Editing a minibinder against Spt5

The target is Spt5, a transcription elongation factor from Methanocaldococcus jannaschii. Its site combines an exposed beta strand with neighbouring helices, offering backbone hydrogen bonds and nonpolar patches bordered by charges. All structures and binding outcomes described here are computed predictions, not measurements.

Target sequence: MIFAVRTMVGQEKNIAGLMASRAEKEQLDVYSILASESLKGYVLVEAETKGDVEELIKGMPRVRGIVPGTIAIEEIEPLLTPKKIIENIEKGDVVEIIAGPFKGERAKVIRVDKHKEEVTLELENAAVPIPITLPVEGVKIVSKHKD

Starting binder sequence: SNYYYFVFKFQFKKLVLSLDIDSNNTDNPYLPVLFYKAFYEVLKFRQGEKVEKEKLEKLIKKLEEVAKEDPKFAKNAKEMIEILKEILKEL

Backbone model:
Amino acid sequence: MIFAVRTMVGQEKNIAGLMASRAEKEQLDVYSILASESLKGYVLVEAETKGDVEELIKGMPRVRGIVPGTIAIEEIEPLLTPKKIIENIEKGDVVEIIAGPFKGERAKVIRVDKHKEEVTLELENAAVPIPITLPVEGVKIVSKHKD
Amino acid sequence: SNYYYFVFKFQFKKLVLSLDIDSNNTDNPYLPVLFYKAFYEVLKFRQGEKVEKEKLEKLIKKLEEVAKEDPKFAKNAKEMIEILKEILKEL
């Protein structure tokens, strides 16, 4: 079962760390603990029962309680998927390659395939005249195109 | 500025993974995405939902690249690979 624990905004990472330490030390039936920037004021906790989560947070500062009910797994996926990063890569952007044989090279985006999550790049280095296609995970944006 | 972080701990059978990624300890904004996608597949499997063998194999390949090329997160990548391989044995 997955629960949302309300926390003081800005304390999510610290509280997740405390939860992880207590769950291990006290051998609680807590299976996963998740904190993310996209989910401000909450920590998600997977546990066997609500009682396990109540014991987990007992006496823990800056915790405001457990949200009534459980979180369906379908509700978790969109909260943590960084759609903005994937949709932010556009034709004309300059990227840096962050994995593989071209790591550290800069390139201009000449095509984006959103369905395959791939980008086609033209390297600024003249030693590679042929455009290359990489997954979006293999690049980072250095500068946005004008317009 | 600090635009995201991704912190979790979880266990799968005897395997335990603890991960801390944010904009202060990596300049790769897609590294959290990779670990999140893998973690989500583990959640799906544990909840009895269908998990595709090919998707796990693709994630393992990407995590193998991290294990080889990113010393800071190589241990976490290897831990996640072990978890995904345990799931593959049951598919």

The 91-residue binder lays its first strand along target residues Tyr31 to Ala35, and its first helix against target Ile73, Leu80 and Ile85. Each variant is compared with the parent sequence, meaning the best design so far.

What happens with Y5I and F8E, in a strand where binder Tyr5 rests on target Lys13 and binder Phe8 on target Leu34? The pair is predicted to impair binding slightly. The binder shifts, Ile5 only grazes the target, and Glu8 lies against target Ala23, Val30 and Tyr31. A charge in such nonpolar surroundings may be costly, though either edit could be responsible.

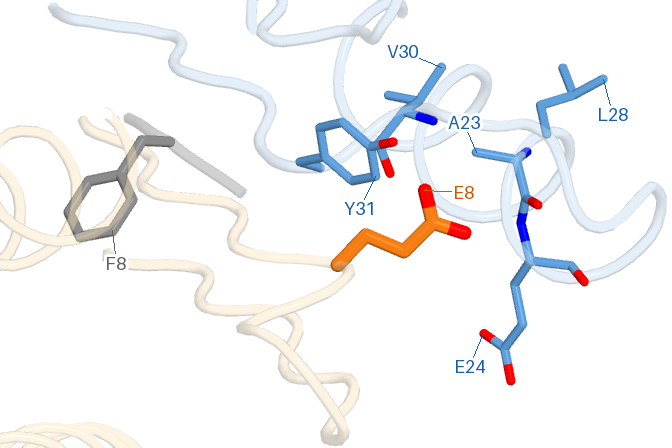
F8E near target Ala23, Val30 and Tyr31 (blue), with the old side chain (gray) overlaid on the pose of the new one (orange). Dashes in these pictures mark polar contacts in a single prediction; a bond that most other predictions lack is treated as absent in the text.

Binder Lys9 touches target Ala20 and forms a salt bridge with target Glu24, while Val33 in the binder's helix touches target Pro82. What do K9M and V33W do? Predicted binding stays about the same. Met9 keeps the backbone pairing without the salt bridge, and Trp33 also reaches target Ile85, Val136 and Glu137. Gains and losses may cancel.

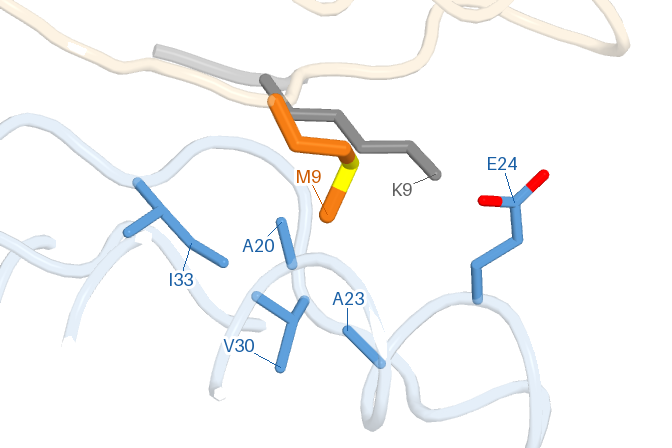
K9M beside target Ala20, Glu24 and Ile33.

Does Y40T matter, given that this helix tyrosine lies across target Ile73 and Glu77? It is predicted to leave binding essentially unchanged. The smaller Thr40 retains only target Glu77, so the ring appears dispensable in this setting.

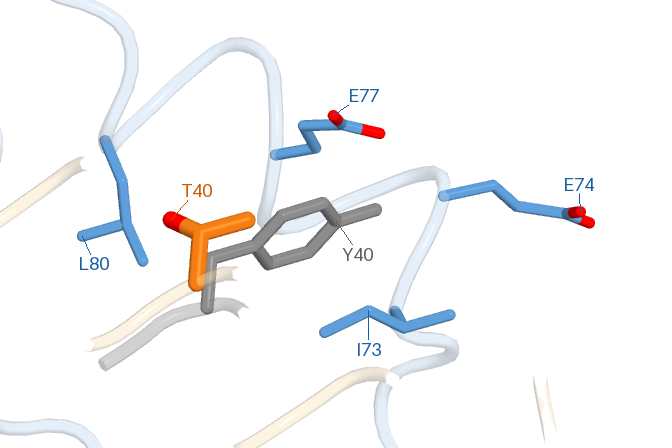
Y40T with target Ile73, Glu77 and Leu80.

What about F6L, where the binder's strand leans on target Leu34? No real change in binding is predicted. Leu6 meets the same residue, suggesting that an aliphatic side chain serves as well as a ring.

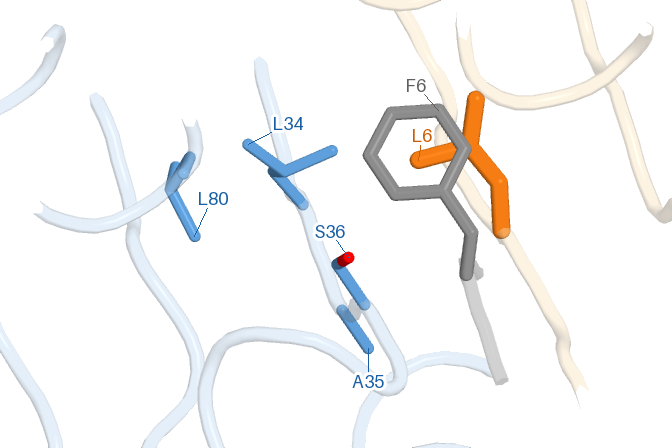
F6L next to target Leu34, Ala35 and Ser36.

Binder Phe12, in a loop, has no lasting target contact, Tyr36 in the first helix touches target Leu80, and Lys62 in the second pairs with target Glu137. How do F12G, Y36L and K62R fare? Together they are predicted to improve binding slightly, and this variant becomes the parent sequence. Leu36 still meets target Leu80, while Gly12 and Arg62 make no consistent contact. The binder shifts and its strand gains packing on target Ala16, Ala20 and Ser36, which may explain the benefit, but no single edit can be credited.

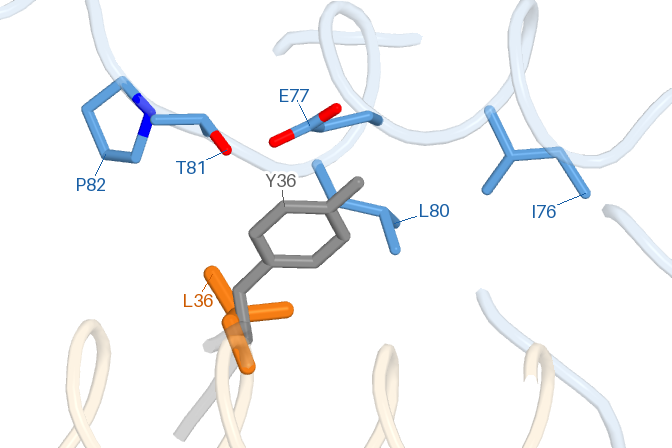
Y36L among target Glu77, Leu80 and Pro82.

What follows from Y4F and R46H, when binder Tyr4 sits on target Leu34 and Ser36, and binder Arg46 forms a salt bridge with target Glu46? Binding is expected to stay much the same. In a shifted pose, Phe4 keeps target Leu34, while His46 touches target Tyr31 and hydrogen bonds to target Glu46, perhaps making up for the lost charge pair.

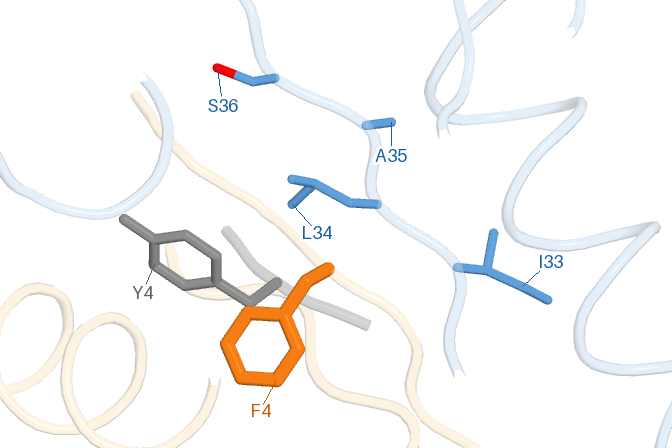
Y4F alongside target Leu34 and Ser36.

Leu43 in the binder's helix nestles among target Ile2, Glu46 and Ile73. What does L43E do there? It is predicted to impair binding. The pose moves, and Glu43 hydrogen bonds to target Ser32 but lies close to target Glu46. Charge repulsion and lost nonpolar packing probably outweigh the new bond.

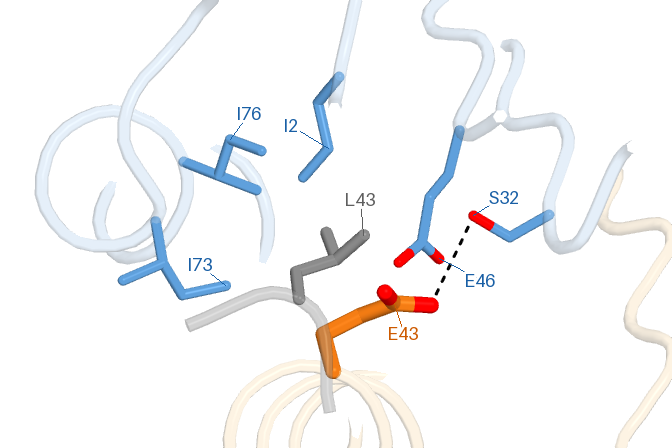
L43E surrounded by target Ile2, Ser32, Glu46 and Ile73.

Binder Asn2 bonds through its backbone to target Glu37, and binder Tyr30 and Leu36 touch target Glu137 and Leu80, respectively. What comes of N2K, Y30E and L36F? Predicted binding holds roughly level. Those contacts all persist, and Phe36 adds target Leu34. Since a backbone bond needs no particular side chain, tolerance at binder position 2 seems reasonable.

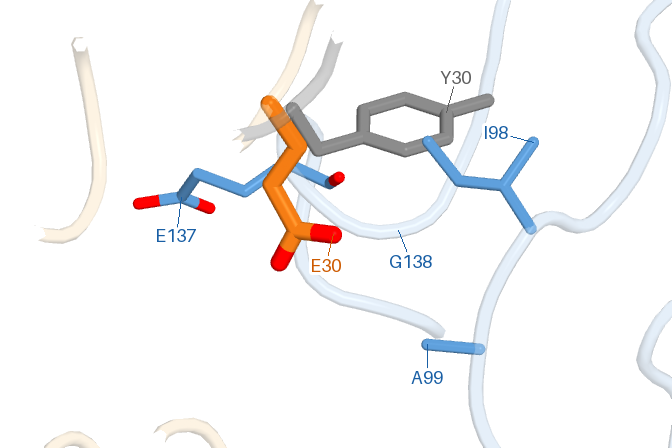
Y30E near target Ile98 and Glu137, with the old binder overlaid on the new pose.

How does the binder respond to Y5L, L36Y and R46H, which replace residues touching target Lys13 and Ala16, target Leu80, and target Glu46, respectively? This variant is predicted to impair binding. Tyr36 and His46 keep those partners, but the pose shifts and Leu5 only brushes target Ile33 and Leu34. Looser strand packing is a plausible cause, although the edits are not separated.

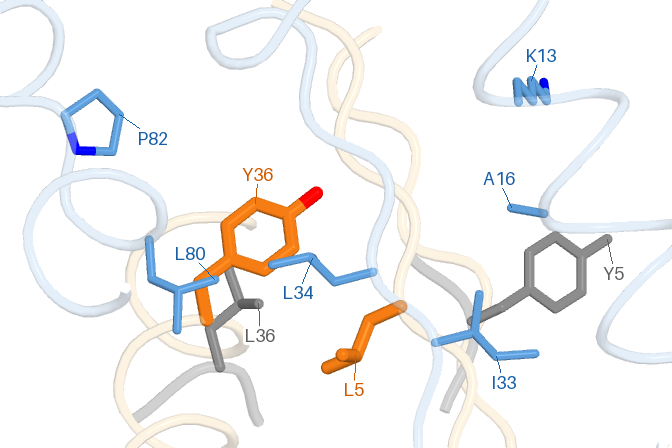
Y5L and L36Y with target Lys13, Ala16, Leu34 and Leu80.

In the parent sequence, binder Lys9 now makes just a backbone hydrogen bond with target Tyr31. What is the effect of K9A? The prediction is for little change in binding. The binder shifts and Ala9 pairs with target Ile33 instead, suggesting that the lysine side chain contributes little.

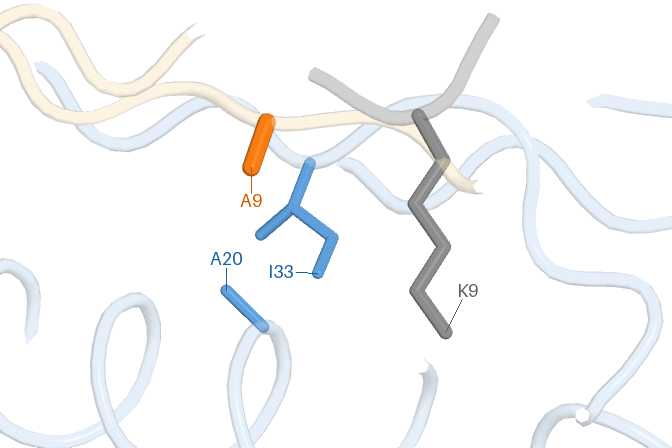
K9A near target Ala20 and Ile33, with the old binder superimposed on the new pose.

What if Y5I and F6L come together, with binder Tyr5 on target Lys13 and Ala16, and binder Phe6 on target Leu34? The combination is predicted to improve binding, and both edits enter the parent sequence. Ile5 keeps target Lys13 and gains a backbone hydrogen bond with target Ala35, while Leu6 stays on target Leu34. Beta-branched isoleucine favors strands and may steady the pairing. F6L alone is neutral in the starting design, but could contribute here.

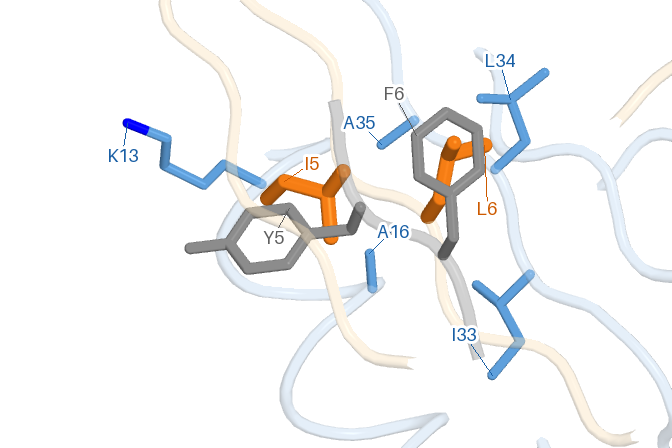
Y5I and F6L by target Lys13, Leu34 and Ala35, with the old binder overlaid on the new pose.

Along the binder's helix, Tyr30 touches target Ile85, Ile98 and Glu137, Tyr40 touches target Ile73, Glu77 and Leu80, and Leu43 touches target Ile73 and Ile76. Where do Y30L, Y40L and L43F lead? They are predicted to impair binding greatly. Leu30 meets target Ile85, Ile89 and Val136, Leu40 loses target Ile73, and Phe43 adds target Ile2 and Glu46. Binder Ile5 also loses its backbone bond, so repacking the helix may disturb the strand, though the blame cannot be assigned to one edit.

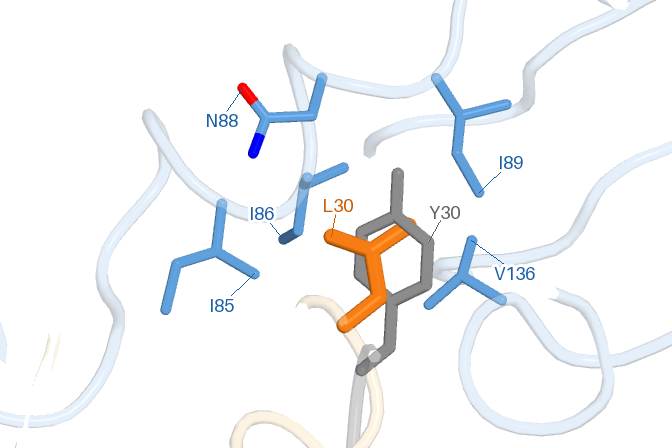
Y30L near target Ile85, Ile89 and Val136, with the old binder superimposed on the new pose.

Binder Val7 rests on target Ala20 and pairs with the backbone of target Ile33. Does V7I make a difference? Binding is predicted to remain about as it is. Ile7 preserves both contacts and adds packing against target Ile33, apparently to little effect.

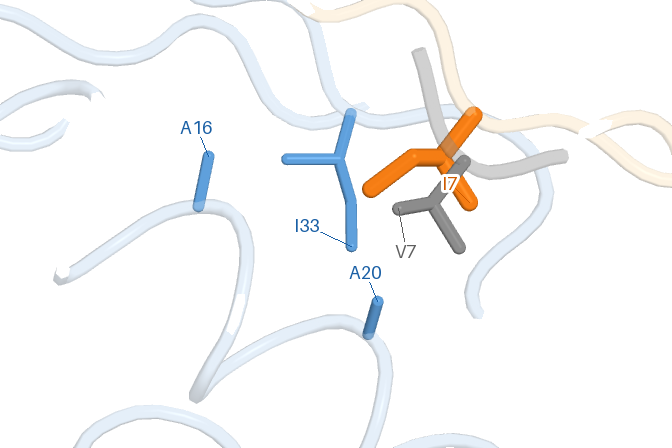
V7I facing target Ala16, Ala20 and Ile33.

And K9I, at the strand lysine whose backbone pairs with target Tyr31? This edit is predicted to improve binding greatly and joins the parent sequence. Ile9 itself only skims target Tyr31 and Ser32, but the strand slips by one residue. Binder Leu6, Phe8 and Phe10 now pair with target Ala35, Ile33 and Tyr31, and both rings lie against the target helix around Ala20. Isoleucine may favor this alignment, making its benefit indirect. Methionine and alanine bring no such gain in earlier backgrounds, so removing the charge is probably not enough.

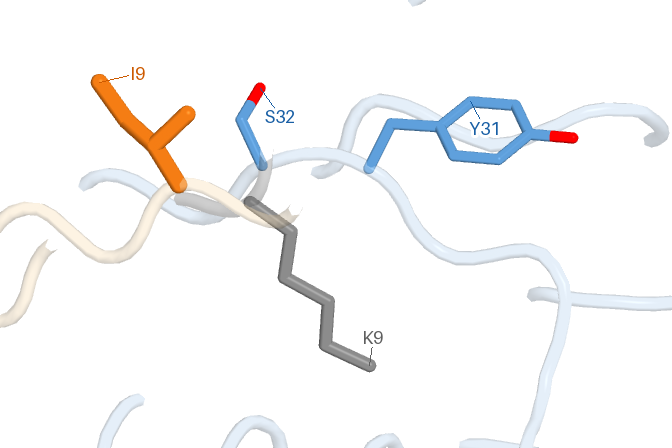
K9I beside target Tyr31 and Ser32, with the old binder overlaid on the new pose.

Binder Tyr4 now hydrogen bonds to the backbone of target Ser36, Phe8 covers target Ala16, Gly17, Ala20 and Ile33, and Phe10 lies among target Ala20, Ala23, Glu24, Val30 and Tyr31. What do Y4F, F8E and F10Y bring? The set is predicted to impair binding. Phe4 lacks the hydroxyl's bond, Glu8 loses target Ala16 and Gly17, and Tyr10 trades most of its packing for a bond to the backbone of target Ala20. This nonpolar patch likely suits polar groups poorly, though no edit is isolated.

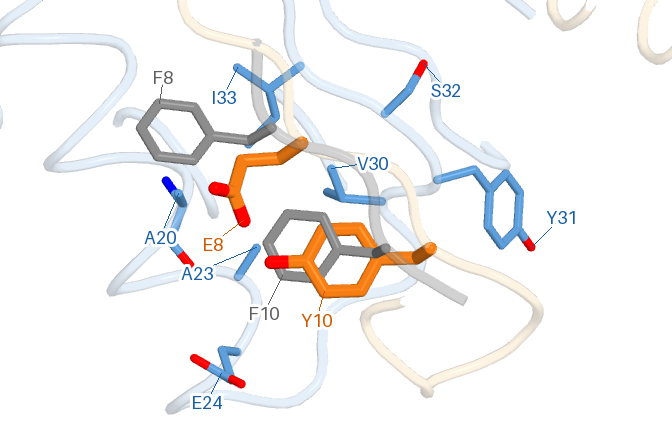
F10Y and F8E with target Ala20, Ala23, Tyr31 and Ile33.

The best design is therefore the K9I variant, which also carries Y5I, F6L, F12G, Y36L and K62R. It is predicted to bind far better than the start, and its interface is modelled with confidence.

Final binder sequence: SNYYILVFIFQGKKLVLSLDIDSNNTDNPYLPVLFLKAFYEVLKFRQGEKVEKEKLEKLIKRLEEVAKEDPKFAKNAKEMIEILKEILKEL

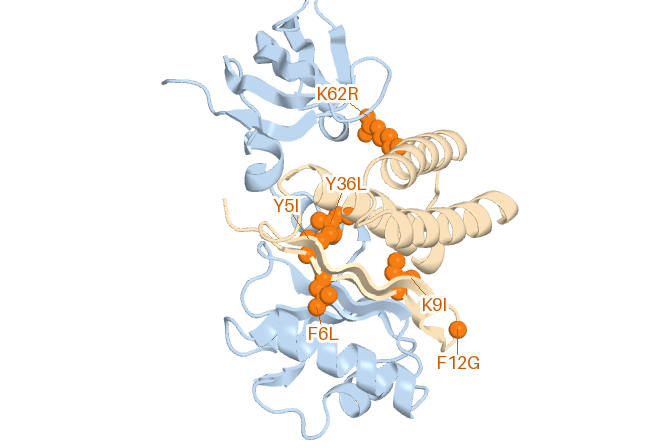
The final complex, with the target pale blue, the binder pale orange and side chains that differ from the start as orange spheres.

The predictions favor a binder strand whose positions 4, 6, 8 and 10 pair with the target backbone from Glu37 to Tyr31. In the favored arrangement, binder Tyr4 adds a side-chain hydrogen bond, Leu6 rests on target Lys13, and Phe8 and Phe10 cover the alanine-rich face of the target helix. Isoleucines at binder positions 5 and 9 appear to support this strand, with the clearest evidence at 9.

On the binder's helix, the favored design places nonpolar Leu36, Phe39 and Leu43 against the target, with Tyr30 and Tyr40 spanning mixed surfaces, although each tyrosine is replaceable in some setting. Around the rim, binder Asp20 and Asp22 pair with target Lys13, binder Lys37 with target Glu117, and binder Arg46 with target Glu46. The predictions argue against an acid at binder position 43 and, less directly, at position 8. They also disfavor combining leucines at binder positions 30 and 40 with phenylalanine at 43.